Q: The target is Cu-Zn superoxide dismutase from Sphingomonadaceae: MFKISFAATSLLFVGCAFGAPALAHEHHHGGKAIADIVDGQGQTKGQAILTQHKDGIHVDVKAVGLPAGVHAVHIHTTGTCTGPDFTSAGGHWNPGKKQHGHDNPAGAHKGDMPNMTVGADGTGMLTTTVKGATLKGGSEPLFDADGAAIVVHAAADDYKTDPTGNAGGRLGCGIVKAE

The starting nanobody, numbered sequentially along its chain, is: QVQLVESGGGLVQAGGSLRLSCAVSGRTFSDFPVGWFRQAPGKEREFVATIVWSDGMTLYADSVKGRFTISRDTAKNMVFLQMNSLKIEDTALYYCAVKYYDDGGSTNSESSYNYWGQGTQVTVSS

Predicted starting complex, target first:
């Protein structure tokens, strides 16, 4: 008569600490986004195309049916375009927590861009590159939790006055959507 | 150095069509606007059309919208202006121009363009 006692070994499952998914997604090279710009009445006023390049985001903006003159154009921090005033788009995209304006020693916002000239026929086009920016991934992605919008303003950007460059009201807004 | 050579100008009757070409050489270009401008006798040079090389976004002067089409062949470094329903008022010297320097700005202003061709004459007769 021999009783063999089996000792119960408690299996401690060391859960694999799967770290957060690696931020190993390569920079979004060749990525593209489009914003269809509307006025406060919902009428089409233009389009922006944002293209990921090695040195930043290339931005092309076309406007139609706007008043003749010089208009500020900015990237705003929230991907919402609620008319008629478009305050829902929030402030200028500013991941670096800087002041407004390329001519401001404490500037610029990442979302600050050159002005667009609209001709007598109500049309204009702007091209520029947002240096060091990425659509997705990297240290300062445009597509974070809140998205982004393109806003066309009533007045010119003075390139120096915080927080808006004295750009006036928001004439047009377009939600930036990935393609 | 960038060079631009226009071709395809000539004499055409009103209501006819012409296709202008602009050969862009000197560098490989990927991200710059290319524009067509024109200067009629006794007038200032005026914007006609522009195309952004990389994404194909276009803008037209109101006077040519619906009649003219700008396009590009990225493989051949060429830009084209298809001109349909030509009017006597379209008679001008047509220039191709490139905004090469990437300082950003408006593409419908001639002051933004750095390099210019010598032009090709378009004459529309009744």
């Amino acid at each position: 008569m021999f009783k063999i006692s089996f000792a119960a070994t408690s299996l401690l499952f060391v859960g694999c600490a799967f770290g957060a998914p690696a931020l190993a997604h390569e920079h979004h090279h060749g990525g593209k986004a489009i914003a269809d710009i509307v006025d406060g009445q919902g009428q089409t006023k233009g389009q922006a195309i944002l293209t990921q390049h090695k040195d930043g985001i290339h931005v092309d903006v076309k406007a139609v049916g706007l008043p003749a003159g010089v208009h500020a154009v900015h990237i705003h921090t929230t991907g919402t375009c609620t008319g008629p005033d478009f305050t829902s788009a929030g402030g200028h995209w500013n991941p670096g927590k800087k002041q407004h304006g390329h001519d401001n020693p404490a500037g610029a916002h990442k979302g600050d861009m050159p002005n667009m000239t609209v001709g007598a026929d109500g049309t204009g086009m702007l091209t520029t590159t947002v240096k060091g920016a990425t659509l997705k991934g990297g240290s300062e992605p445009l597509f974070d939790a809140d998205g982004a919008a393109i806003v066309v303003h009533a007045a010119a950007d003075d390139y120096k006055t915080d927080p808006t460059g004295n750009a006036g009201g928001r004439l047009g807004c377009g939600i930036v959507k990935a393609e | 150095q960038v060079q631009l050579v226009e071709s395809g100008g000539g004499l055409v009757q009103a209501g006819g069509s012409l296709r202008l070409s602009c050969a862009v050489s000197g560098r490989t270009f990927s991200d710059f606007p290319v524009g067509w401008f024109r200067q009629a006798p006794g007038k200032e040079r005026e914007f006609v059309a522009t195309i952004v090389w990389s994404d194909g976004m276009t803008l037209y002067a109101d006077s040519v919208k619906g009649r003219f089409t700008i396009s590009r062949d990225t493989a051949k470094n060429m830009v084209f202006l298809q001109m349909n329903s030509l009017k006597i008022e379209d008679t001008a010297l047509y220039y191709c121009a490139v905004k090469y320097y990437d300082d950003g700005g408006s593409t419908n202003s001639e002051s933004s363009y750095n390099y210019w061709g010598q032009g090709t004459q378009v004459t529309v007769s009744s």

A: All structures and outcomes here are computed predictions, with no binding measured.

Q: Does the Asp55Asn+Ser106Pro variant lose or gain affinity relative to the starting nanobody?

A: It is predicted to lose a great deal. Asp55 in CDR2 rests on target Ile49, near the like-charged target Asp60, while Ser106 in CDR3 hydrogen-bonds to the backbone of target Thr117. The variant has no reliable pose. Asparagine should ease the repulsion, but proline removes a hydroxyl and constrains the loop; their effects cannot be separated.

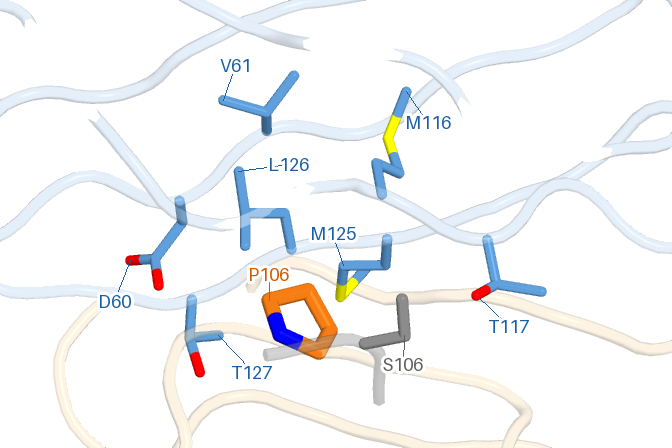
Ser106Pro overlaid on the earlier pose near target Thr117 and Met125, with the old side chain gray, the new one orange and target residues blue. Here and below, any dashes link polar atoms that lie close in one sampled model; a bond that most other predictions lack is treated as absent in the text.

Q: Weaker or stronger: the binder with Ser106Thr?

A: Weaker, by prediction, and its placement becomes uncertain. Threonine keeps a hydroxyl but adds a methyl branch, which suggests there is little spare room against target Thr117.

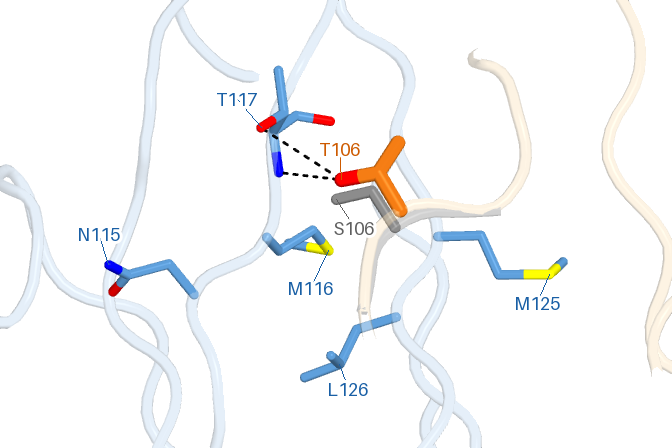
Ser106Thr near target Thr117 and Met125.

Q: With Thr50Ser+Ser106Met, would the binder hold the target more firmly?

A: No, far less firmly in the model, with no dependable pose. Serine trims the CDR2 side chain touching target Met125, while methionine replaces the small, hydrogen-bonding Ser106 with a long nonpolar chain. Either could be responsible.

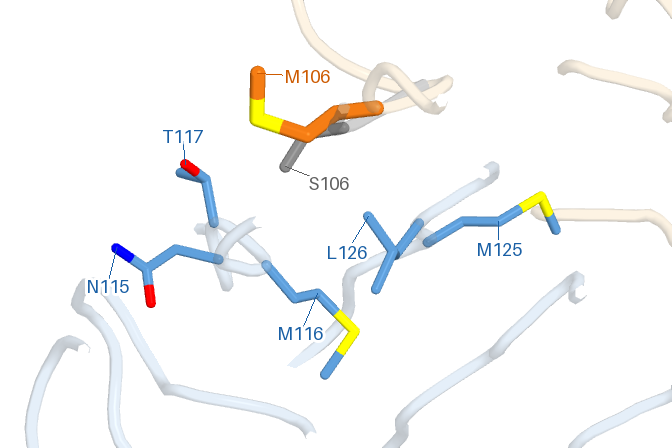
Ser106Met overlaid on the earlier pose near target Thr117 and Met125.

Q: After Thr50Ile, does the binder bind more or less avidly?

A: Much more avidly, the prediction says, making this the incumbent. Isoleucine touches target Met125 as threonine does, but its wholly nonpolar side chain probably suits methionine better. Binder Ser106 gains a hydrogen bond to that methionine's backbone and binder Asn108 settles against target Gly124, although binder Leu59 leaves target Lys62.

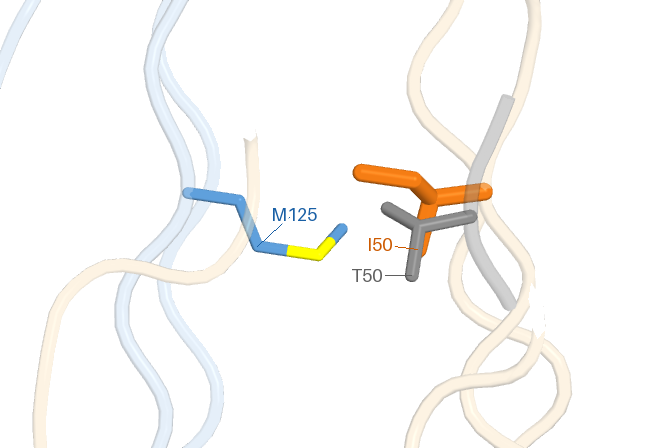
Thr50Ile beside target Met125.

Q: What does Tyr100Gly+Ser109Tyr do to affinity?

A: It raises predicted affinity, and both CDR3 mutations carry forward. Position 100 has no steady contact before or after. Ser109 has none either, but Tyr109 lies against target Thr117 and hydrogen-bonds to the backbone of target Gly119, plausibly using its greater reach. Binder Ser106 loses its packing on target Thr117 and its bond to target Met125.

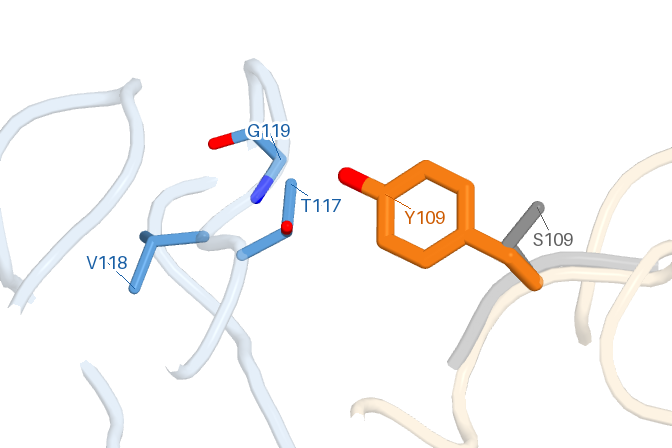
Ser109Tyr beside target Thr117, Val118 and Gly119.

Q: Does Val52Tyr+Gly105Leu bind less or more avidly than the incumbent?

A: Far less avidly, as modelled, and no clear pose emerges. Val52 in CDR2 sits against target Asp60, and Gly105 in CDR3 pairs backbone to backbone with target Thr127. Both mutations add bulk, so either may crowd the target's strands.

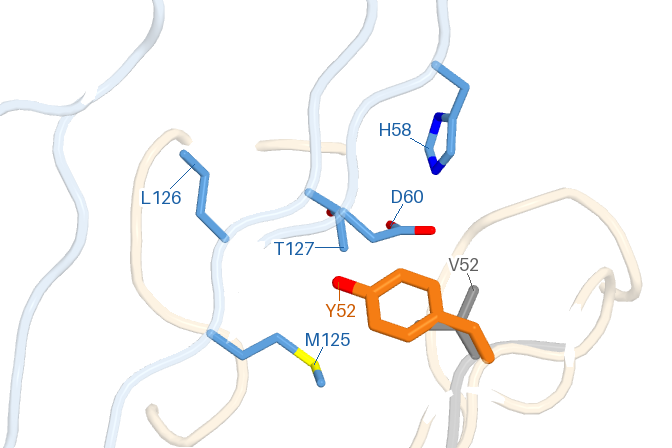
Val52Tyr overlaid on the earlier pose near target Asp60 and Met125.

Q: Does Tyr109Ser lose or gain affinity?

A: It loses heavily in the prediction. The contacts with target Thr117 and Gly119 vanish, and binder Asn108 loses a backbone bond to target Met125, though binder Thr107 gains packing there. Since Gly100 remains, this reversal isolates the tyrosine's value: serine appears too short to reach.

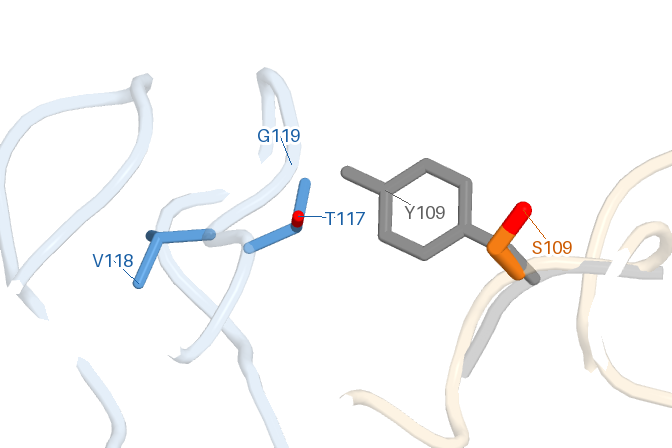
Tyr109Ser beside target Thr117, Val118 and Gly119.

Q: Weaker or stronger: the binder with Met57Phe+Asn108Gly?

A: Predicted to be much weaker, with no trustworthy pose. Met57 in CDR2 spreads across target Ala48, Ile49, Asp60, Val61, Lys62 and Met125, a fit that a rigid ring may not copy. Glycine also removes the Asn108 side chain, which hydrogen-bonds to the backbone of target Thr123 and Met125. Both changes could hurt.

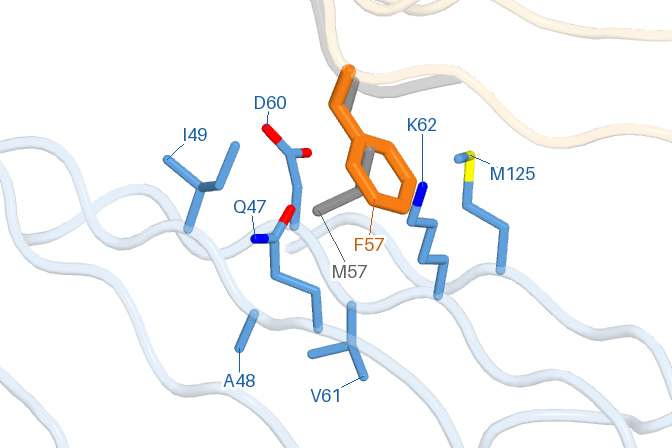
Met57Phe overlaid on the earlier pose among target Ile49, Asp60, Lys62 and Met125.

Q: Would Ser106Leu+Thr107Asn give a firmer hold?

A: No, a far looser one is expected, and the pose is unresolved. Leucine cannot make the serine's side-chain bond to target Thr117. Binder Thr107 pairs with the backbone of target Met125 and touches target Thr127; asparagine favors extended strands less than threonine and may disturb that pairing.

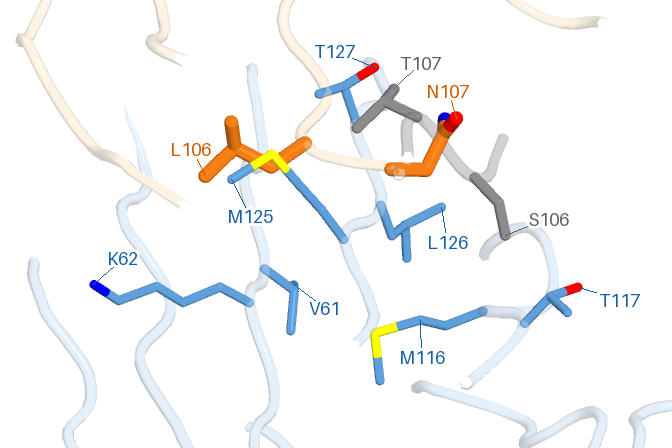
Ser106Leu+Thr107Asn overlaid on the earlier pose near target Thr117, Met125 and Thr127.

Q: After Asp31Asn+Gly100Asn, is binding more or less avid?

A: More avid, by prediction, and both mutations join the incumbent. In CDR1, Asp31 touches target His53 and His58 and hydrogen-bonds to His53; neutral Asn31 touches and bonds to His58 alone. Asn100 makes no steady contact, but neighboring binder Tyr101 gains packing on target His58 and hydrogen bonds to target Asp60 and the Val59 backbone. Either mutation might help seat that tyrosine.

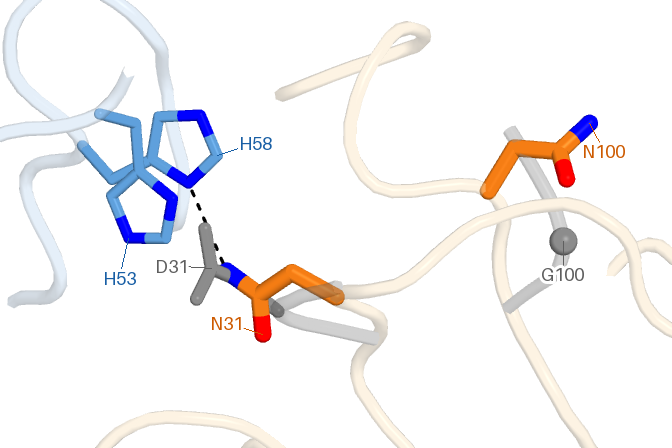
Asp31Asn+Gly100Asn with target His53 and His58.

Q: What does Ile50Glu do to affinity?

A: It lowers computed affinity sharply and leaves no reliable pose. Ile50 now only grazes target Met125, so lost contact explains little. Glutamate probably puts a charge in a sheltered spot that prefers a nonpolar group, consistent with isoleucine outperforming threonine.

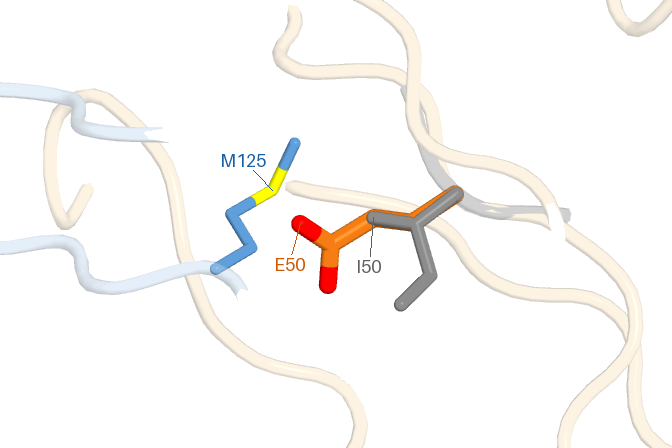
Ile50Glu overlaid on the earlier pose beside target Met125.

Q: Does Asn31Asp+Asp103Thr bind less or more avidly than the incumbent?

A: Much less avidly, according to the model. Asp31 touches target His53 instead of bonding to His58, and Thr103 in CDR3 merely brushes target Thr127, where Asp103 has no steady contact. Binder Tyr101 loses its bonds to the backbone of target Val59 and Thr128, and new contacts from binder Pro33 and Lys99 to target Thr127 evidently do not compensate. This fits a preference for Asn31 without isolating it.

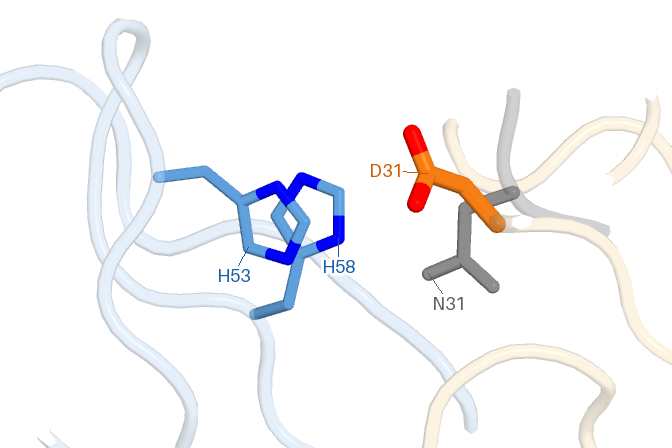
Asn31Asp with target His53 and His58.

Q: Does Leu59Tyr+Asn108Ser lose or gain affinity?

A: A large loss is predicted, with no settled pose. Leu59 in CDR2 covers target Thr123, Gly124 and Met125, and binder Asn108 meets the same stretch, bonding to the Thr123 backbone. Tyrosine may be too large there, or serine too short.

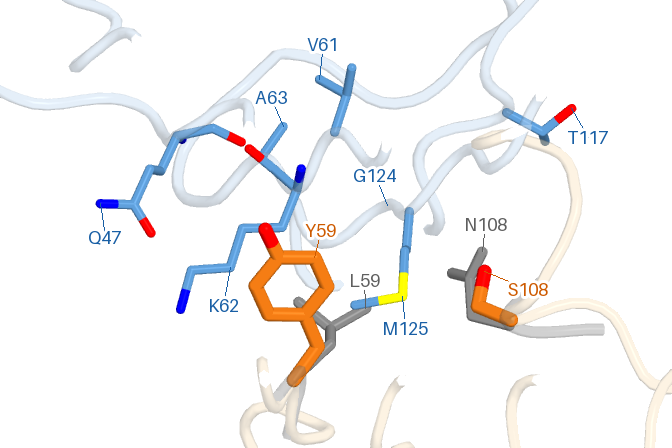
Leu59Tyr+Asn108Ser overlaid on the earlier pose near target Lys62, Gly124 and Met125.

Q: Weaker or stronger: the binder with Tyr101Leu+Gly105Lys?

A: Far weaker in the prediction. Tyr101 lies against target His58, Asp60, Thr127 and Thr128, hydrogen-bonding to target Asp60 and the backbone of Val59 and Thr128. Leucine, lacking ring and hydroxyl, keeps none of this, and Lys105 loses the glycine's backbone pairing with target Thr127. Binder Ser106 regains contacts with target Thr117 and Met125, apparently too little to make up the difference.

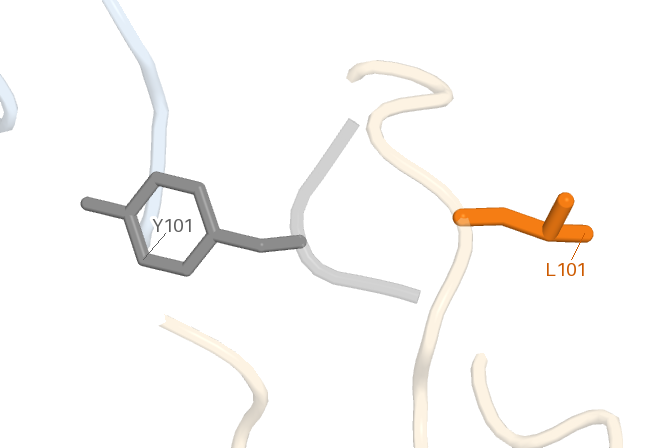
Tyr101Leu with the old binder overlaid on the new pose, and no target residue close enough to draw.

Q: Would the binder grip more firmly with Pro33Ile+Tyr101Val?

A: No, its modelled grip is much poorer and its position uncertain. Pro33 in CDR1 only skims target Thr127, though it may shape its loop. Valine, like leucine, cannot supply the tyrosine's reach or side-chain hydrogen bonds, a plausible but unseparated cause.

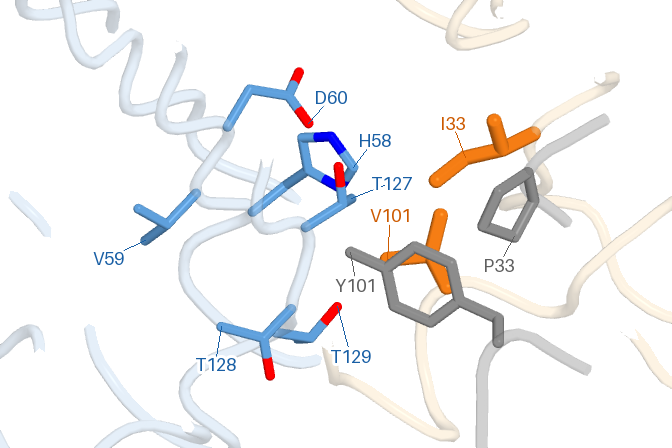
Pro33Ile+Tyr101Val near target His58, Asp60, Thr127 and Thr128.

Q: After Asn108Trp+Tyr109Leu, is binding more or less avid?

A: Far less avid, as computed, with no convincing pose. Tryptophan puts a large ring where asparagine fits against target Thr123 and Gly124, and leucine lacks a hydroxyl to bond with target Gly119. Either could undo this end of CDR3.

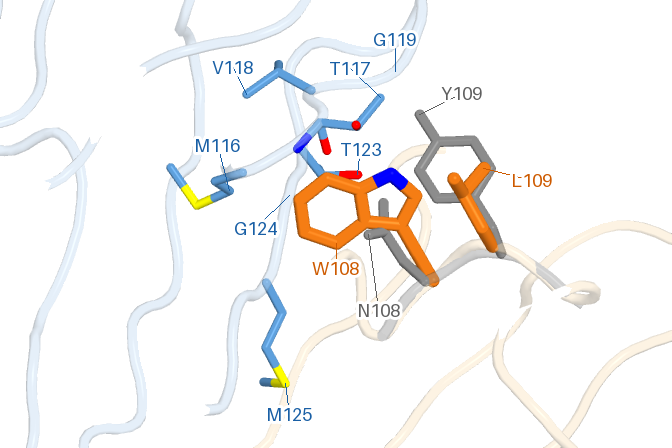
Asn108Trp+Tyr109Leu overlaid on the earlier pose near target Thr117, Gly119, Thr123 and Gly124.

Q: Which design comes out best overall?

A: The one carrying Asp31Asn+Thr50Ile+Tyr100Asn+Ser109Tyr, which has a confidently modelled interface and is predicted to bind far better than the start: QVQLVESGGGLVQAGGSLRLSCAVSGRTFSNFPVGWFRQAPGKEREFVAIIVWSDGMTLYADSVKGRFTISRDTAKNMVFLQMNSLKIEDTALYYCAVKNYDDGGSTNYESSYNYWGQGTQVTVSS

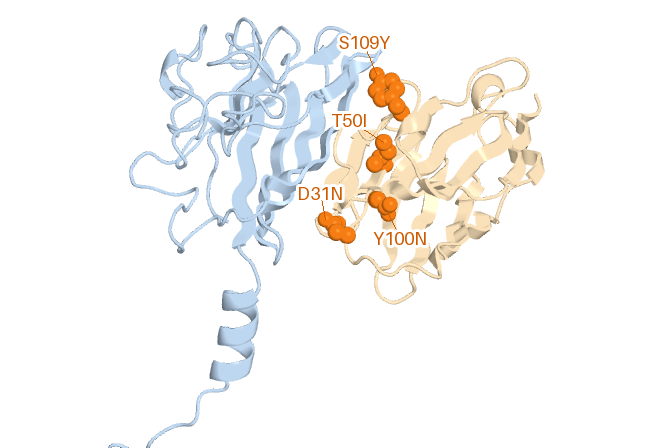
The final complex, with the target pale blue, the binder pale orange and side chains that differ from the start as orange spheres.

Q: What does this target want from a binder?

A: The predictions favor a CDR3 that pairs with the target's exposed strand backbone, through binder Gly105 and Thr107 at target Thr127 and Met125. Compact polar side chains at binder 106 and 108 bond to the backbone nearby. Tyrosines flank this stretch, Tyr101 reaching target His58 through Asp60 and Tyr109 reaching target Thr117 and Gly119.

They also favor nonpolar side chains around target Met125, namely binder Ile50, flexible Met57 and Leu59, and a neutral Asn31 at target His58. Single mutations support Ile50, Ser106 and Tyr109; the other preferences rest on contacts and paired changes. The models argue against a negative charge at binder 50, extra bulk at 105 or 106, and shortening either tyrosine.